# Designing a minibinder against an ABM domain-containing protein

The target is an ABM domain-containing protein from Actinomycetes.

Target sequence: MSYVLRAEWTIGEGHTDTVLKALAELGPLSRREPGNKIYQPYQAPDRPDVIHIFEVYEDESAFQAHIDSDHYQRLVIGTVAPLLVDRQRAVFHTLDL

Starting binder: QPPVSDEEWAEFVAVFARIVRERYPEFRALTDEQLALQPENFFRKELGPDFREVIGGRREEYVAREREKFLAFMRRIYSQ

Predicted starting complex, target first:
Amino acid sequence: MSYVLRAEWTIGEGHTDTVLKALAELGPLSRREPGNKIYQPYQAPDRPDVIHIFEVYEDESAFQAHIDSDHYQRLVIGTVAPLLVDRQRAVFHTLDL
Amino acid sequence: QPPVSDEEWAEFVAVFARIVRERYPEFRALTDEQLALQPENFFRKELGPDFREVIGGRREEYVAREREKFLAFMRRIYSQ
């Protein structure tokens, strides 16, 4: 069983490029975490100001390590969060089928 | 009503920064720069692009009125 996150970031006017630059650094650092299985940002072509992130971790503890990491604190909390007008998150578990 | 000036807006932002840091100890580490856009983002969404004009001279009224919604917005943005 793996721990799945779907995150949605709604970016304030004029800040999309800054958020994408932060994600370009955050993505590789997140994928190098021992407990990360997937970290994939994506967007609809007609909604570039809304970023979705599909994330998979070994367990909830691995996700907690992600949010406690220096790169999360610096890039998500320090850079991205001040530029968002909305943020949504949903948690799922994989089915072992 | 006259729009909130830049100087008045800075004071208004500082009030919300204090409110957030007092209510949520985990946000005490956020800098003033990290918090500075959040009242603007919130009020633009709630009141539209002319939010400074809508608020005008009623800043204390809007602090009292919007306090809990703003705190919920901050938790949503900065929650883990």

All structures and outcomes here are computed by a model, and none has been tested experimentally.

## Candidate 1

What does L37A/Q38W/N41V do in the binder's second helix?

Prediction: It ranks lower than the starting design, which remains the parent. Binder Gln38 and Asn41 hydrogen-bond to the target backbone, at Ala81/Pro82 and Pro82/Leu84 respectively, while binder Leu37 only grazes the target. Both amides are removed, but the new pose is uncertain and no single mutation can be blamed.

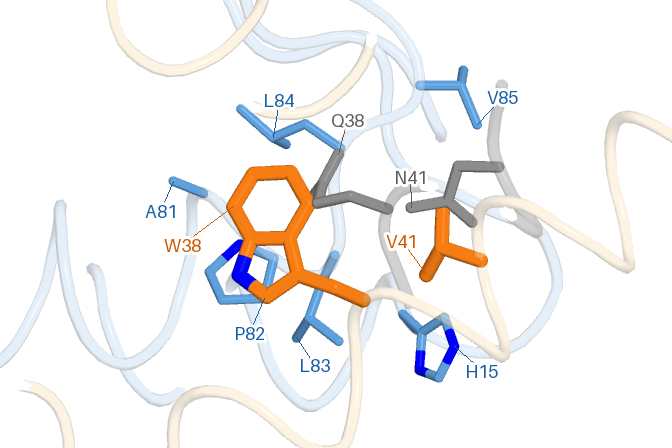
Q38W and N41V near target Ala81 to Val85, with old side chains gray, new ones orange and target residues blue. These views use one predicted model apiece and draw its polar contacts as dashes; the discussion ignores those that don't recur across predictions.

## Candidate 2

How does N41I/I77W fare?

Prediction: Predicted affinity is lower. In the fourth helix, binder Ile77 rests against target Ala81, Leu84 and Asp86. Tryptophan may crowd that site, and isoleucine cannot make binder Asn41's side-chain hydrogen bonds, but no reliable pose tests either idea.

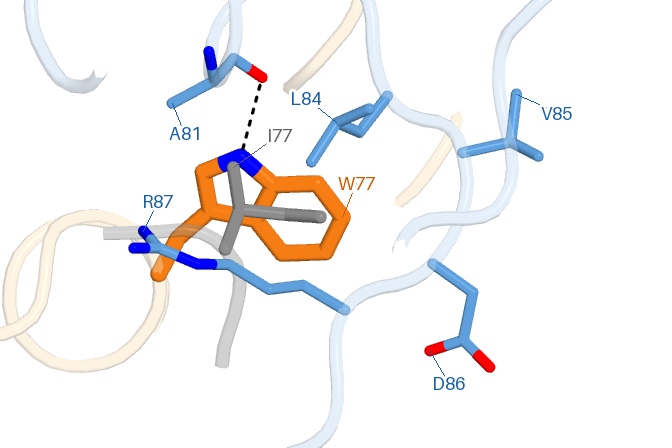
I77W beside target Ala81, Leu84 and Asp86.

## Candidate 3

What follows from Y78E alone?

Prediction: It is predicted to be very damaging. Binder Tyr78 covers target Ile77 and Ala81. A carboxylate probably suits this nonpolar patch poorly, although the mutant cannot be placed with confidence.

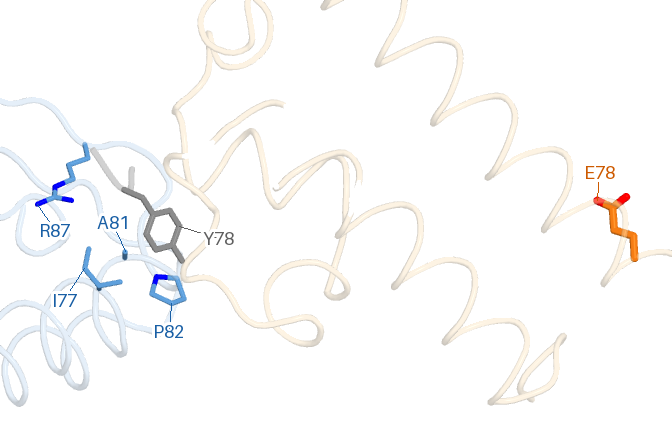
Y78E laid onto the parent's pose, near target Ile77 and Ala81.

## Candidate 4

Where does L30M/I77Y/Q80E rank?

Prediction: It ranks far lower, with no dependable pose. Binder Leu30 only brushes target Ile77, while binder Gln80 touches target Ile67 and bonds through its backbone to target Arg89. An aromatic again replaces binder Ile77, suggesting a size limit, though that change is not isolated.

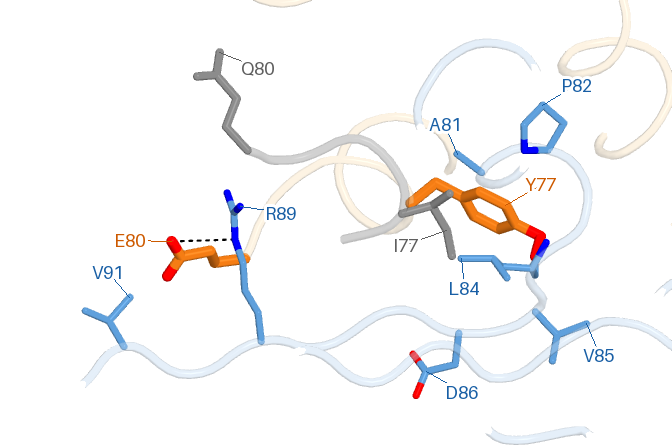
I77Y and Q80E near target Leu84, Asp86 and Arg89.

## Candidate 5

What about L37A by itself?

Prediction: It is predicted to be tolerated, ranking about level, and the parent stays. Binder Leu37 skims target His15, Pro82 and Leu83; alanine skims only Pro82. Binder Gln38 also loses its bond to target Pro82, apparently at little cost.

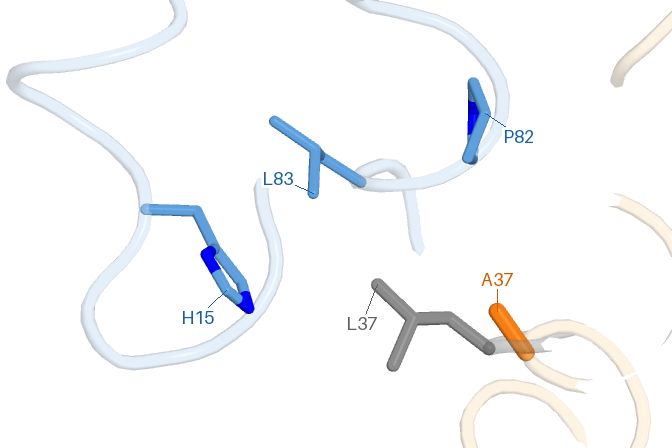
L37A beside target His15, Pro82 and Leu83.

## Candidate 6

How does the fourth helix respond to F73G/Y78L/S79T?

Prediction: Predicted affinity is essentially unchanged, so the parent stays. Binder Gly73 gives up contact with target Val85, while binder Leu78 still touches target Ile77 and adds a backbone bond to target Arg87. Binder Asn41 loses its bond to target Pro82, but new packing by binder Glu26, Phe27 and Leu30 may offset the losses.

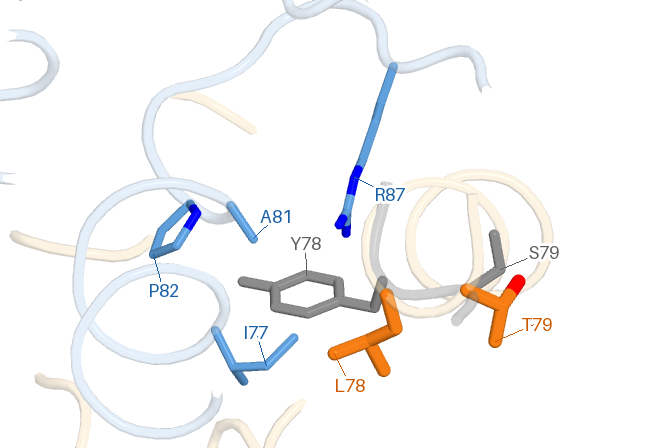
Y78L and S79T near target Ile77, Ala81 and Arg87.

## Candidate 7

What happens with R28A/Q38W/N41V?

Prediction: The set is predicted to strengthen binding and becomes the parent. Packing replaces hydrogen bonds: binder Trp38 lies against target Ala81 and Pro82, and binder Val41 against target Leu83. Binder Gln34, Glu40 and Lys45 gain contacts with target Gly78, His15 and Val85, respectively. Binder position 28 makes no steady contact, and the contrast with candidate 1 could reflect R28A, keeping Leu37, or both.

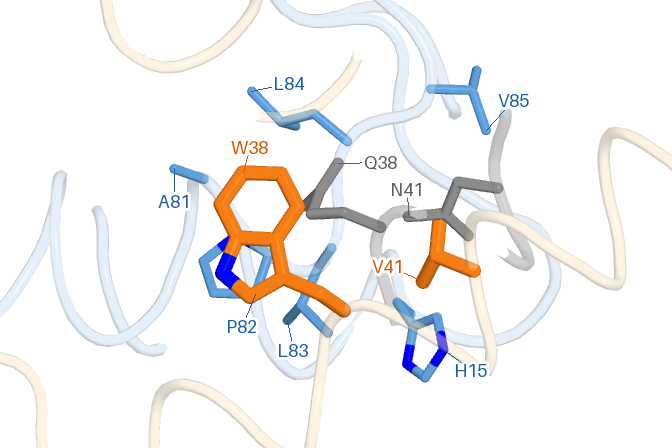
Q38W and N41V near target Ala81, Pro82 and Leu83.

## Candidate 8

What does L37A do in this parent?

Prediction: The mutant is predicted to bind much more weakly, and its placement is uncertain. Binder Leu37 now packs against target Pro82, so the remodelled interface may depend on a side chain that was dispensable before.

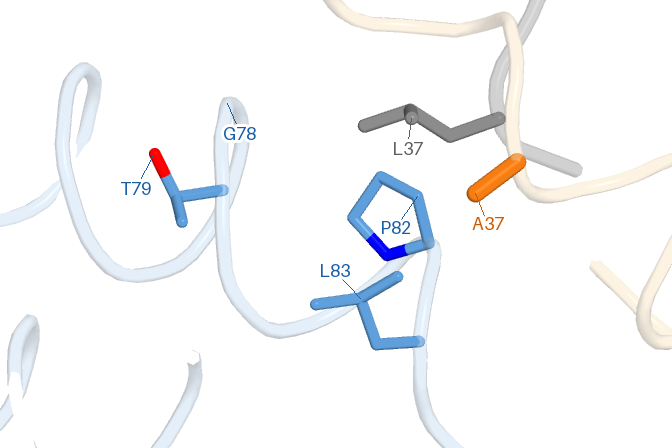
L37A near target Gly78, Pro82 and Leu83.

## Candidate 9

How does L37S/E40Y/Q80D compare?

Prediction: It ranks far lower, without a trustworthy pose. It replaces binder Leu37 on target Pro82, binder Glu40 bonded to target His15, and binder Gln80 against target Arg87. Given candidate 8, losing the leucine could be enough.

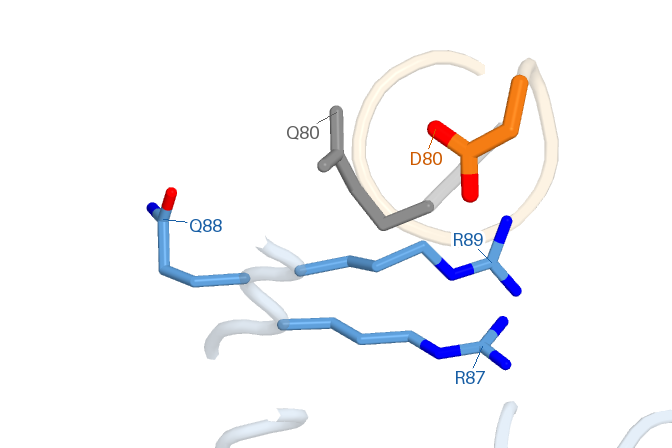
Q80D laid onto the parent's pose, beside target Arg87, Gln88 and Arg89.

## Candidate 10

What should we expect from V15E/V41L?

Prediction: The pair is predicted to weaken binding sharply. Leucine may fit poorly where binder Val41 meets target Leu83. Binder Val15 has no steady target contact, but a charge there might disturb the fold. The uncertain pose leaves both possibilities open.

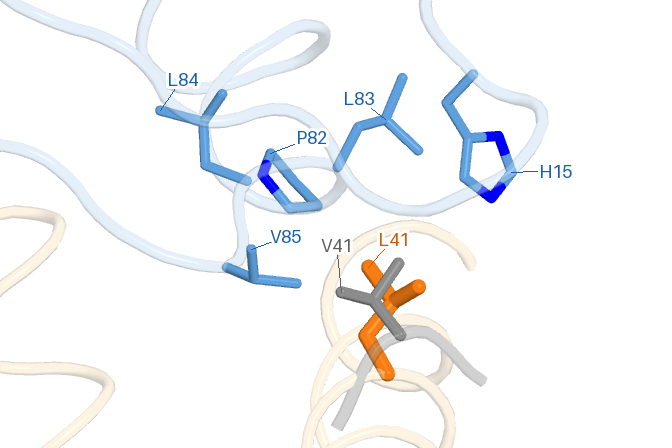
V41L near target His15, Leu83 and Val85.

## Candidate 11

What is the effect of E40D/R44Y/R76A?

Prediction: Predicted affinity is far lower. Alanine cannot keep binder Arg76's salt bridge to target Asp86, and shortening binder Glu40 may break its bond to target His15. Binder Arg44 only grazes target Glu13. The first two changes are plausible causes, though the new geometry is unresolved.

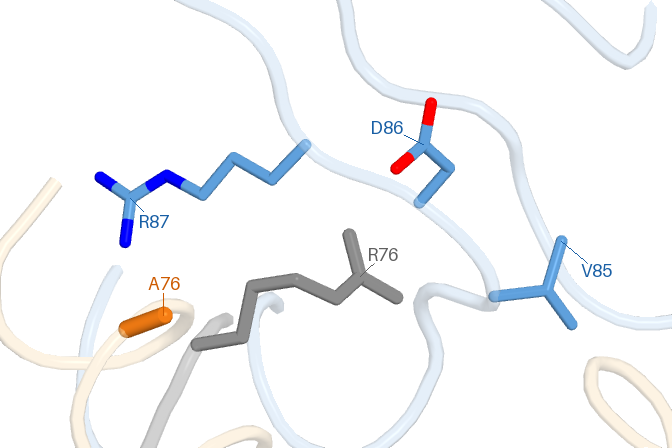
R76A beside target Val85, Asp86 and Arg87.

## Candidate 12

And the single mutation F73H?

Prediction: It is predicted to be advantageous and is carried forward. Histidine sits against target Val85 as phenylalanine does, while binder Tyr78 loses contact with target Ala81. These contacts do not explain the gain.

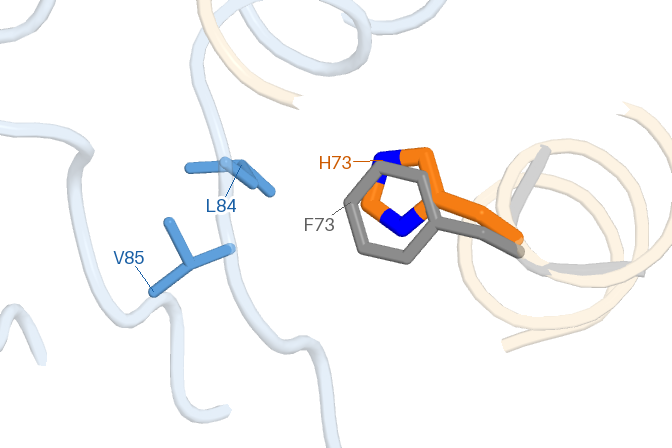
F73H beside target Leu84 and Val85.

## Candidate 13

Where does L37A/E66Y land?

Prediction: It ranks higher and becomes the parent. Binder Ala37 retains leucine's contact with target Pro82, and binder position 66 makes no steady contact either way. The contrast with candidate 8 suggests that F73H, E66Y or both change what position 37 needs.

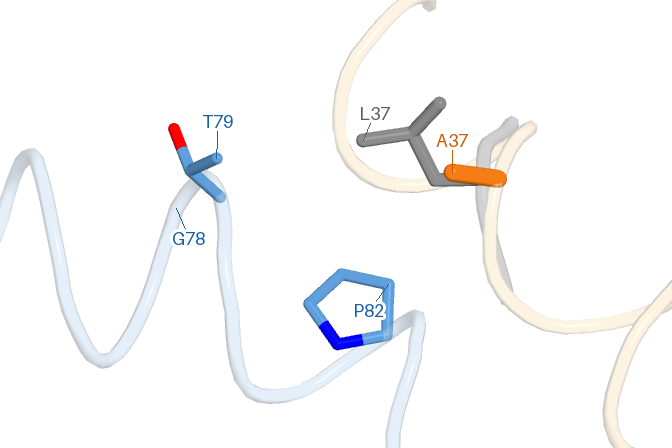
L37A near target Gly78, Thr79 and Pro82.

## Candidate 14

What comes of Q1G/V4L/V20A?

Prediction: This candidate is predicted to bind more tightly and takes over as parent. None of these positions steadily touches the target, before or after. Binder Val41 gains contact with target Gly12, so the effect may be an indirect shift in how the binder sits.

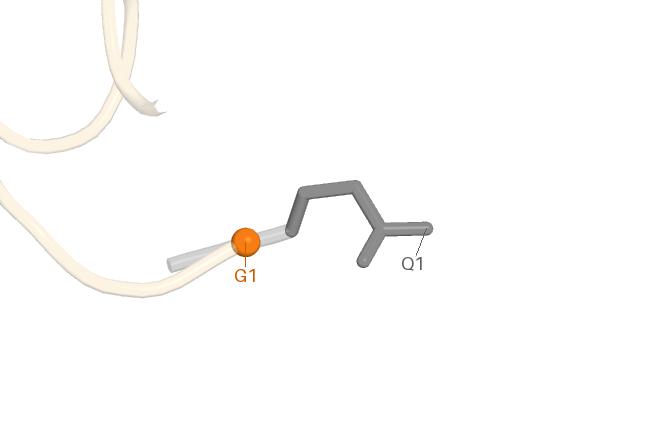
Q1G, with no target residue close enough to be drawn.

## Candidate 15

How does E46K/V54K/S79G perform?

Prediction: It is predicted to be strongly damaging. Neither the old nor the new residues make steady target contacts here, yet binder Val41 loses target Gly12. Added positive charge or a flexible glycine may unsettle the helices, but the contacts cannot say.

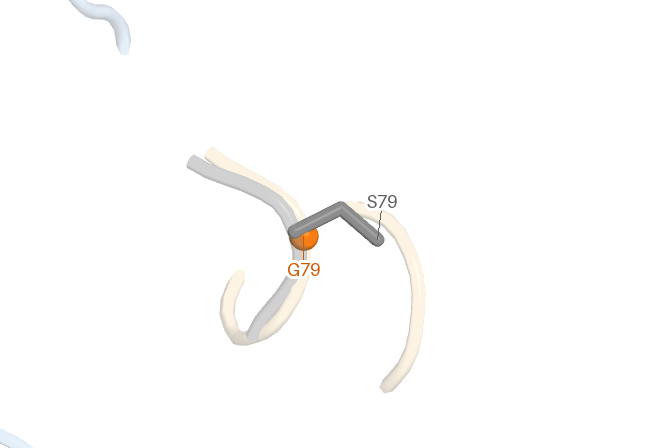
S79G, with no target residue near enough to show.

## Candidate 16

What does Q34S/W38I/Q80D bring?

Prediction: Predicted affinity is lower. Binder Ser34 only brushes target Gly78, where glutamine packs, and binder Ile38 keeps target Pro82 but loses Ala81. Binder Asp80 trades target Arg87 and Gln88 for Ile67, retaining its backbone bond to Arg89. Contacts elsewhere are both gained and lost; together, the smaller side chains may cover the site less well.

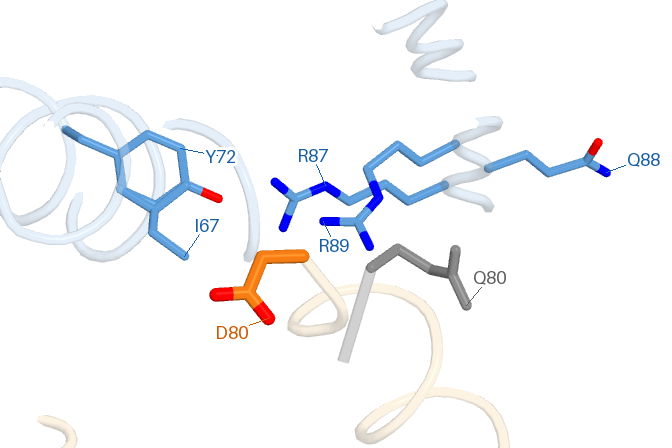
Q80D among target Ile67, Arg87, Gln88 and Arg89.

## Candidate 17

How does Q34N/A37T/Y78F rank?

Prediction: It ranks far lower. Binder Asn34 swaps packing on target Gly78 for a hydrogen bond to its backbone, binder Thr37 reaches target Leu83 as well as Pro82, and binder Phe78 stays on target Ile77. Binder Val41 and Gln80 lose target Gly12 and Gln88, respectively, which hardly explains so large a drop.

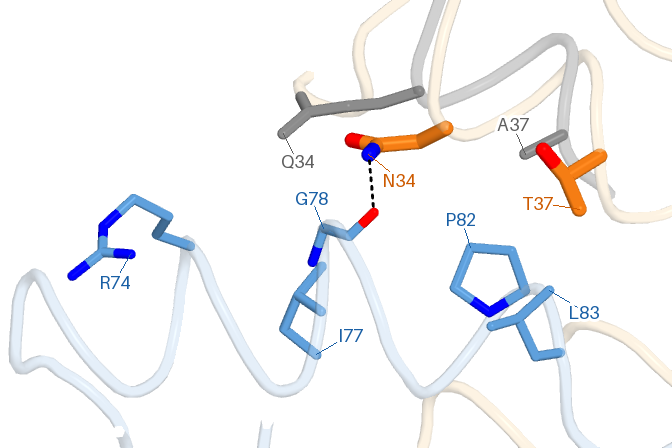
Q34N and A37T near target Gly78, Pro82 and Leu83.

## What this target wants

The best design is candidate 14, which carries Q1G/V4L/V20A/R28A/L37A/Q38W/N41V/E66Y/F73H. It ranks far higher than the start and has a confidently predicted interface.

Final binder: GPPLSDEEWAEFVAVFARIARERYPEFAALTDEQLAAWPEVFFRKELGPDFREVIGGRREEYVARYREKFLAHMRRIYSQ

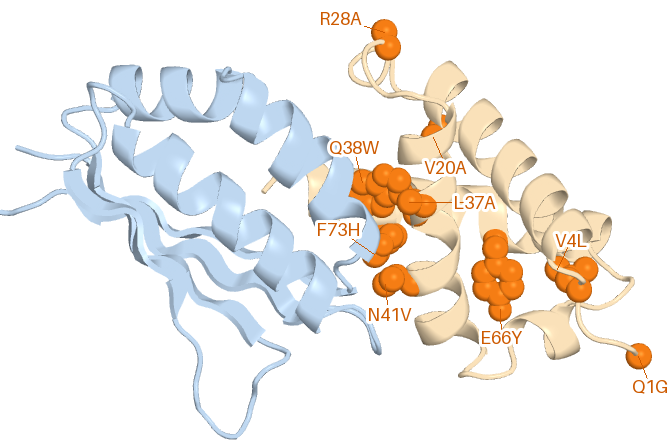
The final complex, with the target pale blue, the binder pale orange and side chains that differ from the start as orange spheres.

The predictions favor nonpolar packing along target Ala81 to Val85. In the binder's second helix, that means a broad Trp38 and a compact Val41, introduced together, with Gln34 against target Gly78. Binder position 37 meets target Pro82 with leucine or, in some backgrounds only, alanine.

At the binder's C-terminal end, they favor His73 on target Val85, a positive Arg76 opposite target Asp86, an aliphatic Ile77 on target Ala81 and Leu84, and a largely nonpolar residue such as Tyr78 over target Ile77. Binder Ile77 and Gln80 add backbone bonds to the target strand at Arg87 and Arg89.

The predictions disfavor glutamate at binder position 78. Aromatics at binder position 77, acids at 80 and removal of Arg76 also look risky, although each appears only alongside other mutations. Even changes without target contacts can shift predicted affinity, so each needs judging in its own parent.